How can a small helical protein hold onto a surface that mixes exposed aromatic rings with polar, charged loops? Nonpolar groups need cover, while any polar group taken out of water needs a new partner. The target here is FkpA, an FKBP-type peptidyl-prolyl cis-trans isomerase from Polaribacter sp. Hel1_85, and the starting design is a 68-residue minibinder. All structures and binding effects here are computed, not measured.

Target sequence, possibly a single domain: MYSETDKMKIIDVTENEIVNKLYVYITEIGIPDFKDKNNPIERKSNPTEMDSIFVNRKGVQLLGNTIDYDNNLFDSADQTWWSLAPTYGLSGQAPSPIKGWIKGFPFFKSGENITNNGPITYNNTGKGYLFIPSGLGYSSINYQLGQTLNALFDKTLVFEVELLDLVENTDHDNDGKPSIKEDTDKDGDPTNDFSDTDNPNLPDYLNPDIN

Starting binder: SLYEKLSKYFKDPEEIQTAIQIVQQSGFSEDQAIKAVLKARKKGINLKELNVYVQQGLTKKVLERLEQ

Computed backbone of the complex, before any changes:
């Protein structure tokens, strides 16, 4: 159930057949750039679950009911691009972020890029928190499936985030069709669409031969 | 300067700055990085998308993306 009155969005996300609650708390609503600066009518959309995003983040393990940046910070980086969809090649590498990011960032708006004769700076960015249960973060079931031991297993994570920018409708295979639009079975999840019978393990959004 | 070199090929300041990030962070020589950025533009590849691989340190994926 989504509620706008308390700025907390609660999203049910099924992972490994378990319904997990993802909590998204937006503290600053972003005001994105216009899609076309020469025709300023429509601003950039929120990211889709497939898009590349440019973010600032701080990740904290939630021990008890306290967000403790001094003792429980496990991750902090600014100005880092991430693809919300897997971007592995045919060799099988799949470096995507945790599911809590994939499901949470689409609720954020990006900001405005400022290029005053120097490096890009960002104004009016969307900011907030992702409260991520372990089922949408790092679960010990991943260790049992051959992943390395991770001290973050079975922890609730809090990410303080800022969405700086995105590539709207990212086109991972450069075929002129955004990856989010390559949902050939119409289930809203293009990552499970496989139309190429000659390459049955290559999803459509990575296959330049599928439009 | 690198800005001046890239401004011969790109006019949008945001695109120039994105190209600078790629050149400085890719692990390629400057000449190789400039050639890669120009090849990406010729192919219609969004430079911010290419920058995803660069900032992840995935130079091999940068090359693979450009060979598509």
């Amino acid at each position: 159930m989504y509620s706008e009155t308390d700025k907390m969005k609660i999203i049910d996300v099924t992972e490994n057949e378990i319904v997990n609650k993802l909590y998204v708390y937006i503290t600053e609503i972003g005001i994105p750039d216009f899609k076309d600066k020469n025709n300023p009518i429509e601003r950039k959309s929120n990211p889709t679950e497939m898009d590349s995003i440019f973010v600032n983040r701080k990740g904290v393990q939630l021990l008890g009911n306290t967000i403790d940046y001094d003792n429980n910070l496990f991750d902090s980086a600014d100005q880092t691009w991430w693809s919300l969809a897997p971007t592995y090649g045919l060799s099988g590498q799949a470096p995507s972020p945790i599911k809590g990011w994939i499901k949470g960032f689409p609720f954020f708006k990006s900001g405005e890029n400022i290029t005053n004769n120097g490096p890009i700076t960002y104004n009016n960015t969307g900011k907030g928190y992702l409260f991520i249960p372990s089922g949408l973060g790092y679960s010990s079931i991943n260790y049992q499936l051959g992943q390395t031991l991770n001290a973050l297993f079975d922890k609730t994570l809090v990410f303080e985030v800022e969405l700086l920018d995105l590539v709207e409708n990212t086109d991972h295979d450069n075929d002129g069709k955004p990856s989010i639009k390559e949902d050939t079975d119409k289930d809203g999840d293009p990552t499970n669409d496989f139309s190429d019978t000659d390459n049955p393990n290559l999803p459509d959004y990575l296959n330049p031969d599928i439009n | 300067s690198l800005y001046e070199k890239l401004s011969k090929y790109f006019k949008d300041p945001e695109e120039i700055q994105t190209a600078i990030q790629i050149v400085q962070q890719s692990g390629f020589s400057e000449d190789q990085a400039i050639k890669a950025v120009l090849k990406a533009r010729k192919k219609g590849i969004n430079l911010k998308e290419l920058n995803v691989y660069v900032q992840q340190g995935l130079t091999k994926k940068v090359l693979e993306r450009l060979e598509q």

At the start, binder helix 2 meets the target around Asn113 and Gly118 to Ile120, while helix 4 lies against target Trp81. Each trial makes substitutions in the current lead, initially this design.

Q: Should Q21R and K61E, trial 1, go into the affinity-maturation round?

A: Yes; they seem to boost predicted binding greatly, and the variant becomes the current lead. Neither original residue holds a steady contact. Arg21 in helix 2 now rests on target Phe54 and hydrogen-bonds to Tyr122, while Glu61 in helix 5 lies against target Leu90. The binder shifts, and its Asn51 gains a hydrogen bond to target Trp81. Arginine's reach and flat, hydrogen-donating tip plausibly suit this aromatic patch, though the credit cannot be divided.

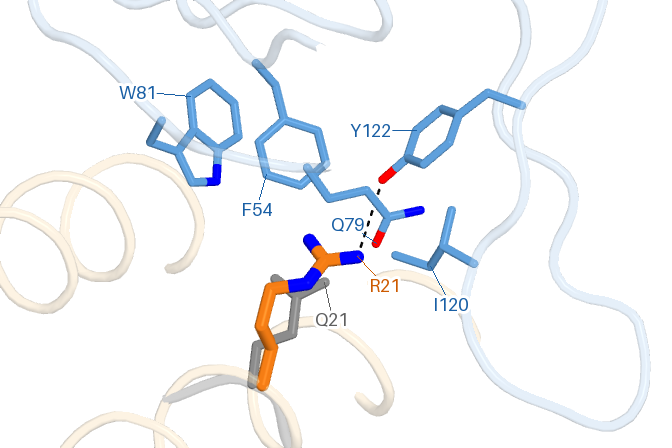
Q21R near target Phe54, Trp81 and Tyr122, with the old binder laid onto the new pose; old side chains are gray, new ones orange and target residues blue. These views use one predicted model apiece and draw its polar contacts as dashes; the text follows the consensus of the predictions, so the two can differ.

Q: In trial 2, do E14H, Q55W and Q68R push affinity up or down?

A: Sharply down, by prediction, so the current lead stays. No reliable placement emerges for the variant. Glu14 in helix 2, although near target Asp33 and Asp165, forms a salt bridge with Lys37 and a hydrogen bond with Asn113. Gln55 in helix 4 bonds to the backbone of target Trp81. Losing that charge or crowding that backbone probably matters more than changing terminal Gln68, which only grazes the target.

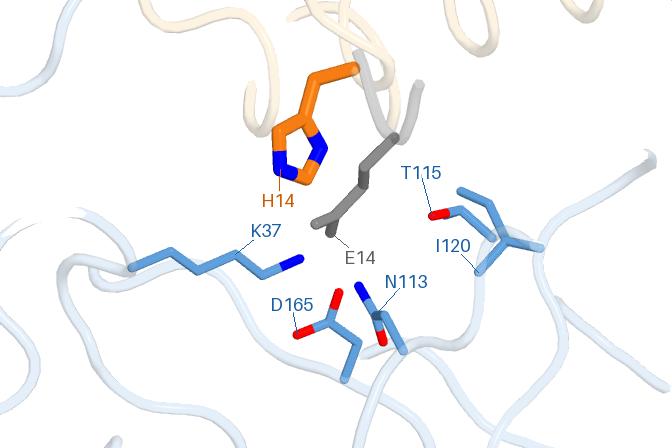
E14H overlaid on the earlier pose, near target Lys37, Asn113 and Asp165.

Q: Does trial 3, with D31E, K39R and N51H, raise, lower or preserve binding?

A: It raises predicted binding, and all three carry forward. Positions 31 and 39 in helix 3 make no lasting target contact before or after. His51 in helix 4 keeps asparagine's packing and hydrogen bond with target Trp81, perhaps fitting better as a polar ring. As the binder moves, its Arg21 leaves target Phe54, lies against Ile120 and bonds to Gln79 and the Ile120 backbone, which may contribute.

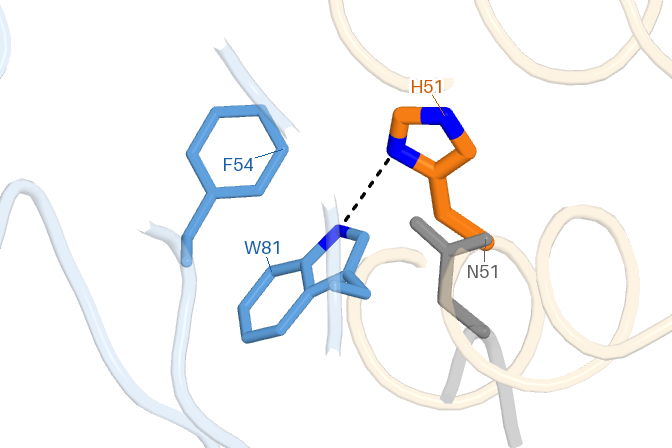
N51H beside target Phe54 and Trp81.

Q: Does the Q17K, E61R variant of trial 4 bind less or more avidly than the current lead?

A: Far less avidly, the prediction says, and it is dropped without a dependable pose. Gln17 in helix 2 fits against target Gly118, Pro119 and Ile120, bonding to the Gly118 backbone. Glu61 by now hydrogen-bonds to the side chain and backbone of target Ser91. Lysine may match that snug loop poorly, and arginine cannot accept hydrogen bonds as glutamate does.

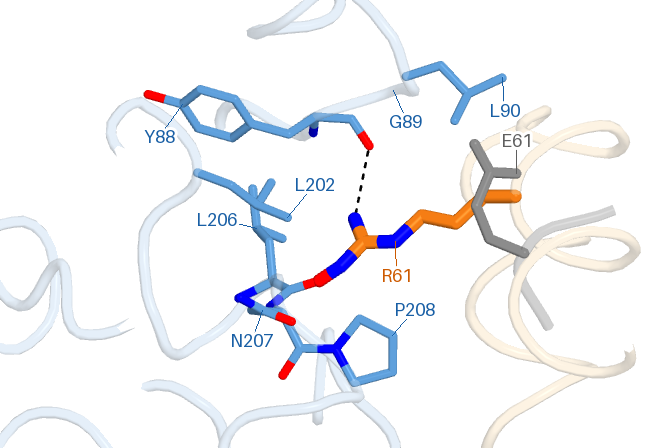
E61R near target Tyr88, Gly89 and Leu90.

Q: Do G44K, I45F and E49Q, trial 5, belong in the maturation round?

A: Yes; modelled binding improves, and this becomes the current lead. Binder loop positions 44 and 45 previously have no steady partner; now Lys44 brushes target Asn174 and Phe45 packs against it. In helix 4, Glu49 only skims target Val167 and Thr170, whereas Gln49 hydrogen-bonds to Ser52. After a shift, binder Tyr53 and Arg65 bond to the target's His172 backbone. Shedding a negative charge near an aspartate-rich stretch may also help.

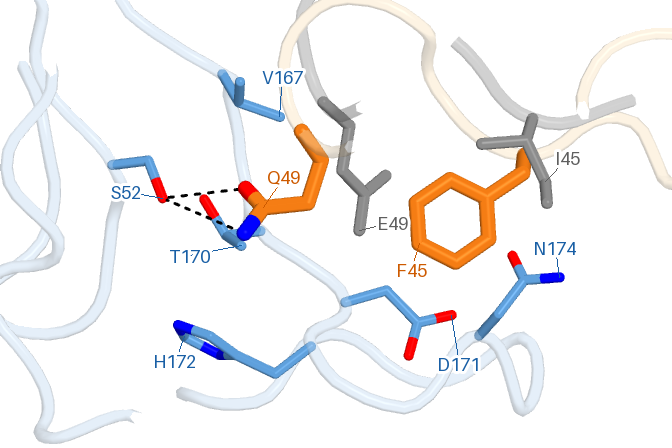
E49Q and I45F near target Ser52, Val167, Thr170 and Asn174.

Q: Which way do F45L and E61L push affinity in trial 6?

A: Steeply down in the model, so neither is kept. Leu45 loses phenylalanine's contact with target Asn174. Leu61 gives up glutamate's packing on target Gly89 and Leu90 and its hydrogen bonds to Leu90 and Ser91, and the binder docks differently. With lysine, arginine and leucine all appearing in poorer designs, position 61 seems to favor a hydrogen-bond acceptor.

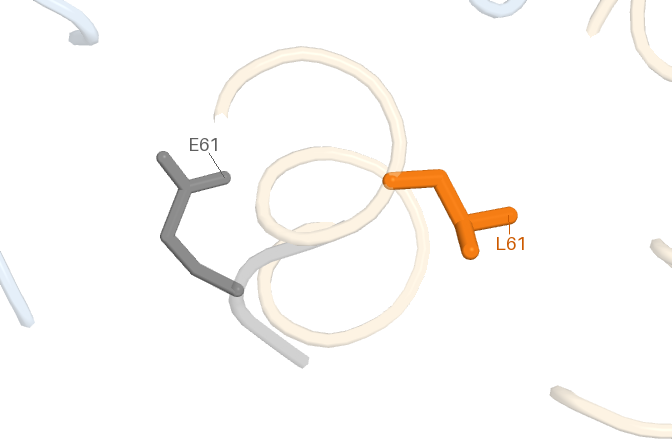
E61L with the old binder laid onto the new pose, and no target residue near enough to draw.

Q: Indicate whether I22V and F28V, trial 7, raise, lower or preserve binding.

A: They raise it, as computed, and both join the current lead. Neither position, in helix 2 and the following loop, touches the target steadily before or after. The binder resettles, bringing His51 onto target Phe54 but losing the contacts of Phe45 with target Asn174, Gln49 with Ser52 and Tyr53 with His172. Smaller side chains may alter the binder's own packing; the contacts do not clearly explain the gain.

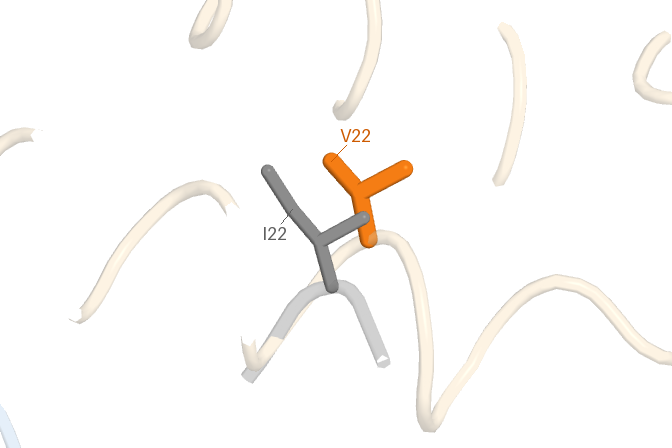
I22V, with no target residue near enough to draw.

Q: Is the target bound less or more avidly with Y53F and Q55A, trial 8?

A: Much less avidly, by prediction, and the pair is discarded. The binder adopts another pose, with Phe53 on target Asp171 and His172 where Tyr53 rests on Thr87. Ala55 still touches target Trp81 but lacks glutamine's hydrogen bonds to the Gln79 and Trp81 backbone. Those directional bonds probably help position helix 4.

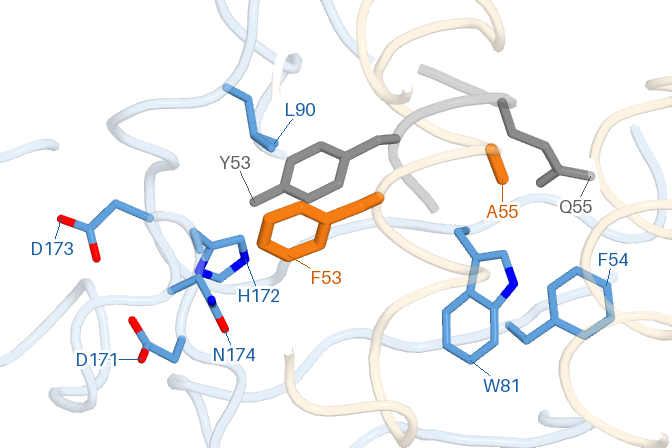
Y53F and Q55A near target Trp81, Asp171 and His172.

Q: Should R21H and L58F from trial 9 enter the maturation round?

A: No; they seem to undermine predicted binding. Phe58 in helix 5 spreads over the target loop from Thr87 to Ala94, where leucine has no steady contact. However, the shorter His21 loses arginine's bonds to target Gln79, Tyr122 and the Ile120 backbone. The shifted binder regains the contacts lost in trial 7, but its His51 leaves target Phe54 and its Gln55 releases Gln79. Extra packing apparently fails to repay these losses.

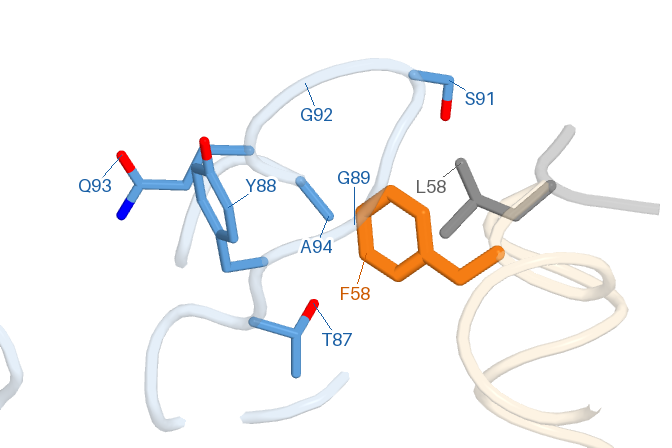
L58F beside target Thr87, Tyr88, Gly89 and Ala94.

Q: In trial 10, is affinity pushed up or down by H51W, Q55L and R65H?

A: Far down, as modelled, with no trustworthy pose; the current lead stands. Tryptophan may be too large for His51's place against target Phe54 and Trp81, and leucine cannot reproduce Gln55's bonds to the target backbone. Arg65 in helix 5 only brushes target Gly89 and Leu90, making it a less likely cause.

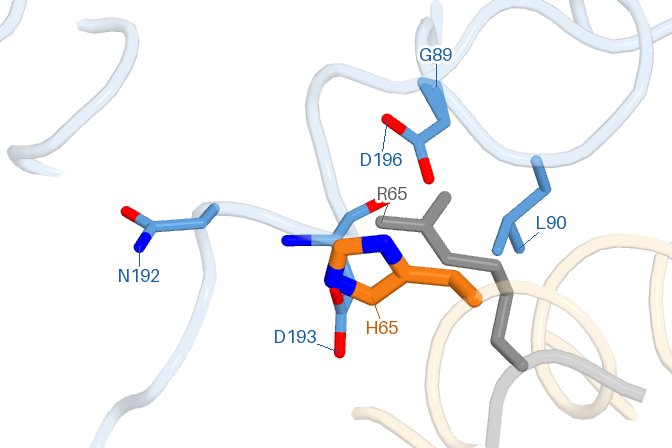
R65H overlaid on the earlier pose, near target Gly89, Leu90 and Asp193.

Q: Do V52A and Q55S, trial 11, raise, lower or preserve binding?

A: They lower predicted binding greatly and are rejected. The variant finds no convincing position. Val52 in helix 4 packs against target Ser52 and Trp81, and alanine would cover less. Serine is polar but probably too short to reach the target backbone as Gln55 does.

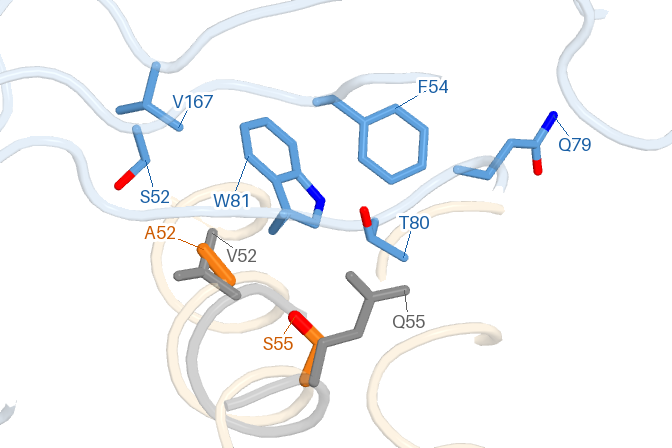
Q55S and V52A near target Ser52, Gln79 and Trp81.

Q: How avidly does trial 12, with R21Y, Q49L and R65S, bind beside the current lead?

A: Far less avidly, the computation suggests, so it is set aside. Tyr21 trades arginine's partners for packing and a backbone bond at target Trp81. Leu49 turns glutamine's glancing contact into packing on target Val167 and Thr170, while Ser65 loses arginine's light touch. The binder shifts: its Tyr3 reaches target Gly118 and Pro119, but its Glu14 loses Lys37 and its bond to Asn113. The new contacts seem a poor exchange for the established ones.

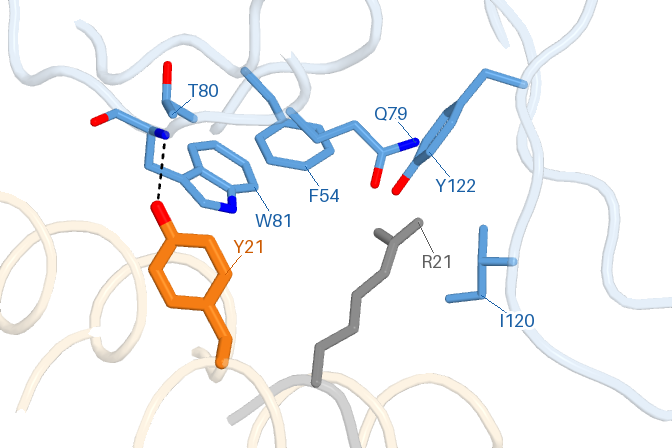
R21Y among target Gln79, Trp81, Ile120 and Tyr122.

Q: Should the maturation round take up D12Q, Q17A and N46F, trial 13?

A: No; expected binding falls steeply, and no pose is credible. Neutral Gln12 cannot keep the salt bridge from the binder's loop to target Lys37, and Ala17 cannot supply glutamine's bond to target Gly118. Loop residue Asn46 scarcely meets target Val167, so phenylalanine's part is unclear.

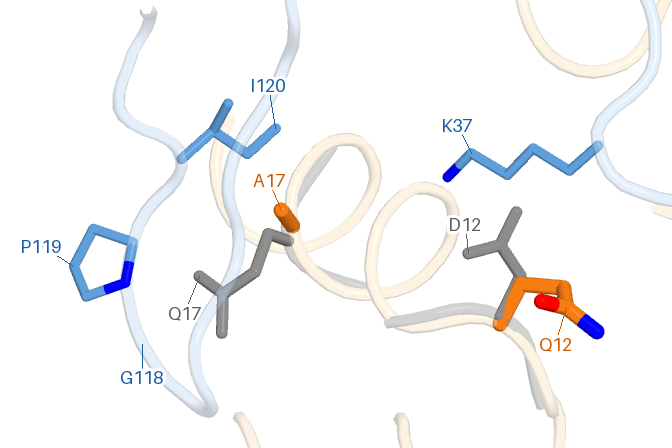
Q17A and D12Q overlaid on the earlier pose, near target Lys37, Gly118 and Pro119.

Q: Do P13I and Q55E move affinity up or down in trial 14?

A: Strongly down, by prediction; the variant lacks a reliable pose and is dropped. Pro13 only grazes target Thr115 but may help start helix 2. Glu55 keeps glutamine's shape yet cannot donate hydrogen bonds, so it would likely face the target's backbone carbonyls with an unsatisfied charge.

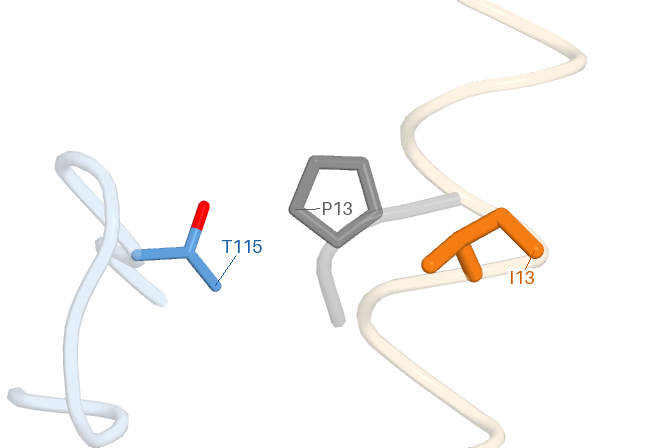
P13I overlaid on the earlier pose, beside target Thr115.

Q: Are T18D, R21K and V62L, trial 15, likely to raise, lower or preserve binding?

A: They lower modelled binding considerably and are not retained. Asp18 skims target Ile120 as threonine does, and position 62 stays without a steady partner. Lys21 keeps arginine's charge but none of its contacts, suggesting that the broad guanidinium group matters. The shifted binder adds packing at target Gly89, Thr170 and Asn174, while its His51 leaves Phe54.

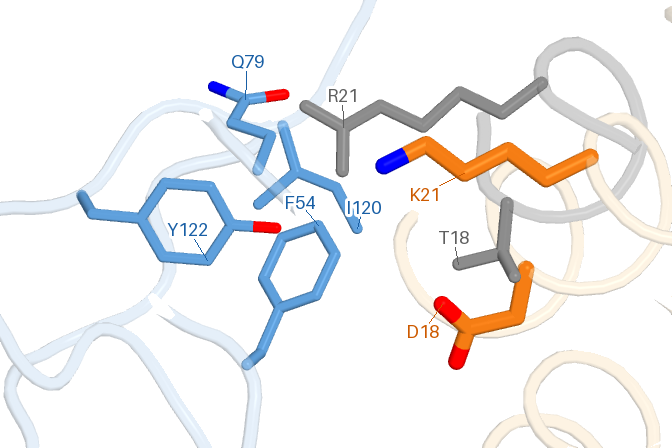
R21K and T18D near target Gln79, Ile120 and Tyr122.

Q: Does the H51F, Y53M variant of trial 16 bind less or more avidly?

A: Much less avidly, as predicted, leaving the current lead unchanged. Phe51 still rests on target Trp81 but loses histidine's hydrogen bond and its contact with Phe54. Met53 loses tyrosine's contact with target Thr87. Binder Gln55 also releases target Gln79. A compact polar group seems preferable at 51, although no trial isolates it.

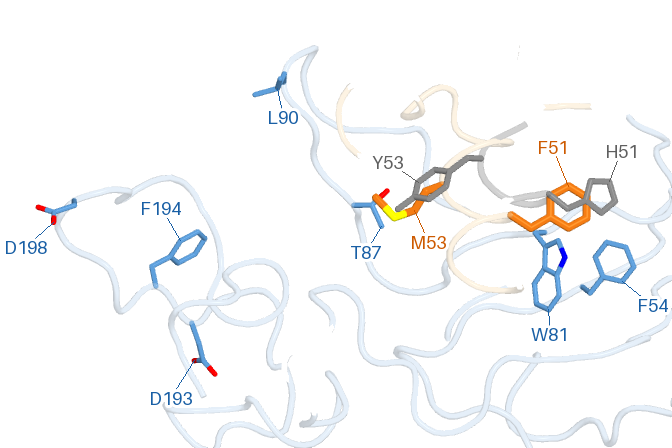
Y53M and H51F near target Phe54, Trp81 and Thr87.

The best design overall comes from trial 7 and carries Q21R, I22V, F28V, D31E, K39R, G44K, I45F, E49Q, N51H and K61E. Its interface is confidently modelled, and its predicted binding is far better than the start's.

Final binder: SLYEKLSKYFKDPEEIQTAIRVVQQSGVSEEQAIKAVLRARKKKFNLKQLHVYVQQGLTKEVLERLEQ

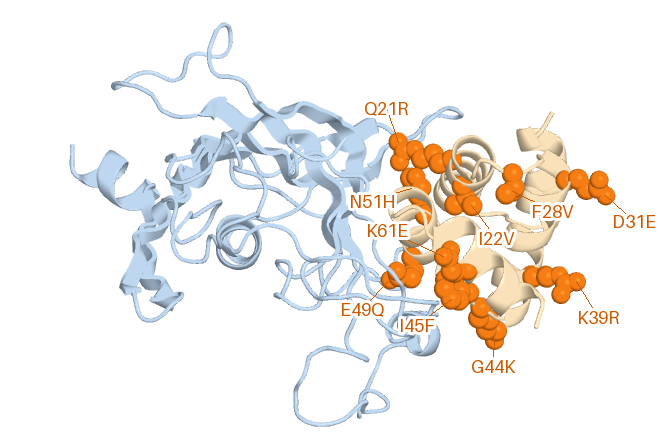
The final complex, with the target pale blue, the binder pale orange and side chains that differ from the start as orange spheres.

What does this target want? Because substitutions come in groups, each preference is an inference. The predictions favor a helix 4 gathered around target Trp81: a compact polar ring at 51, valine at 52 and glutamine at 55 to bond with the strand's backbone. Binder Lys48 also packs there and pairs with target Asp165, while Tyr53 rests on target Thr87.

In and just before helix 2, they favor acids at 12 and 14 facing target Lys37, glutamine at 17 against Gly118 to Ile120, and arginine at 21 linking Gln79, Ile120 and Tyr122. Glutamate is preferred at 61, beside target Leu90.

The predictions argue against replacing Gln55 or Arg21, even with close relatives, against larger or nonpolar rings at 51, and against trading these polar anchors for extra hydrophobic packing.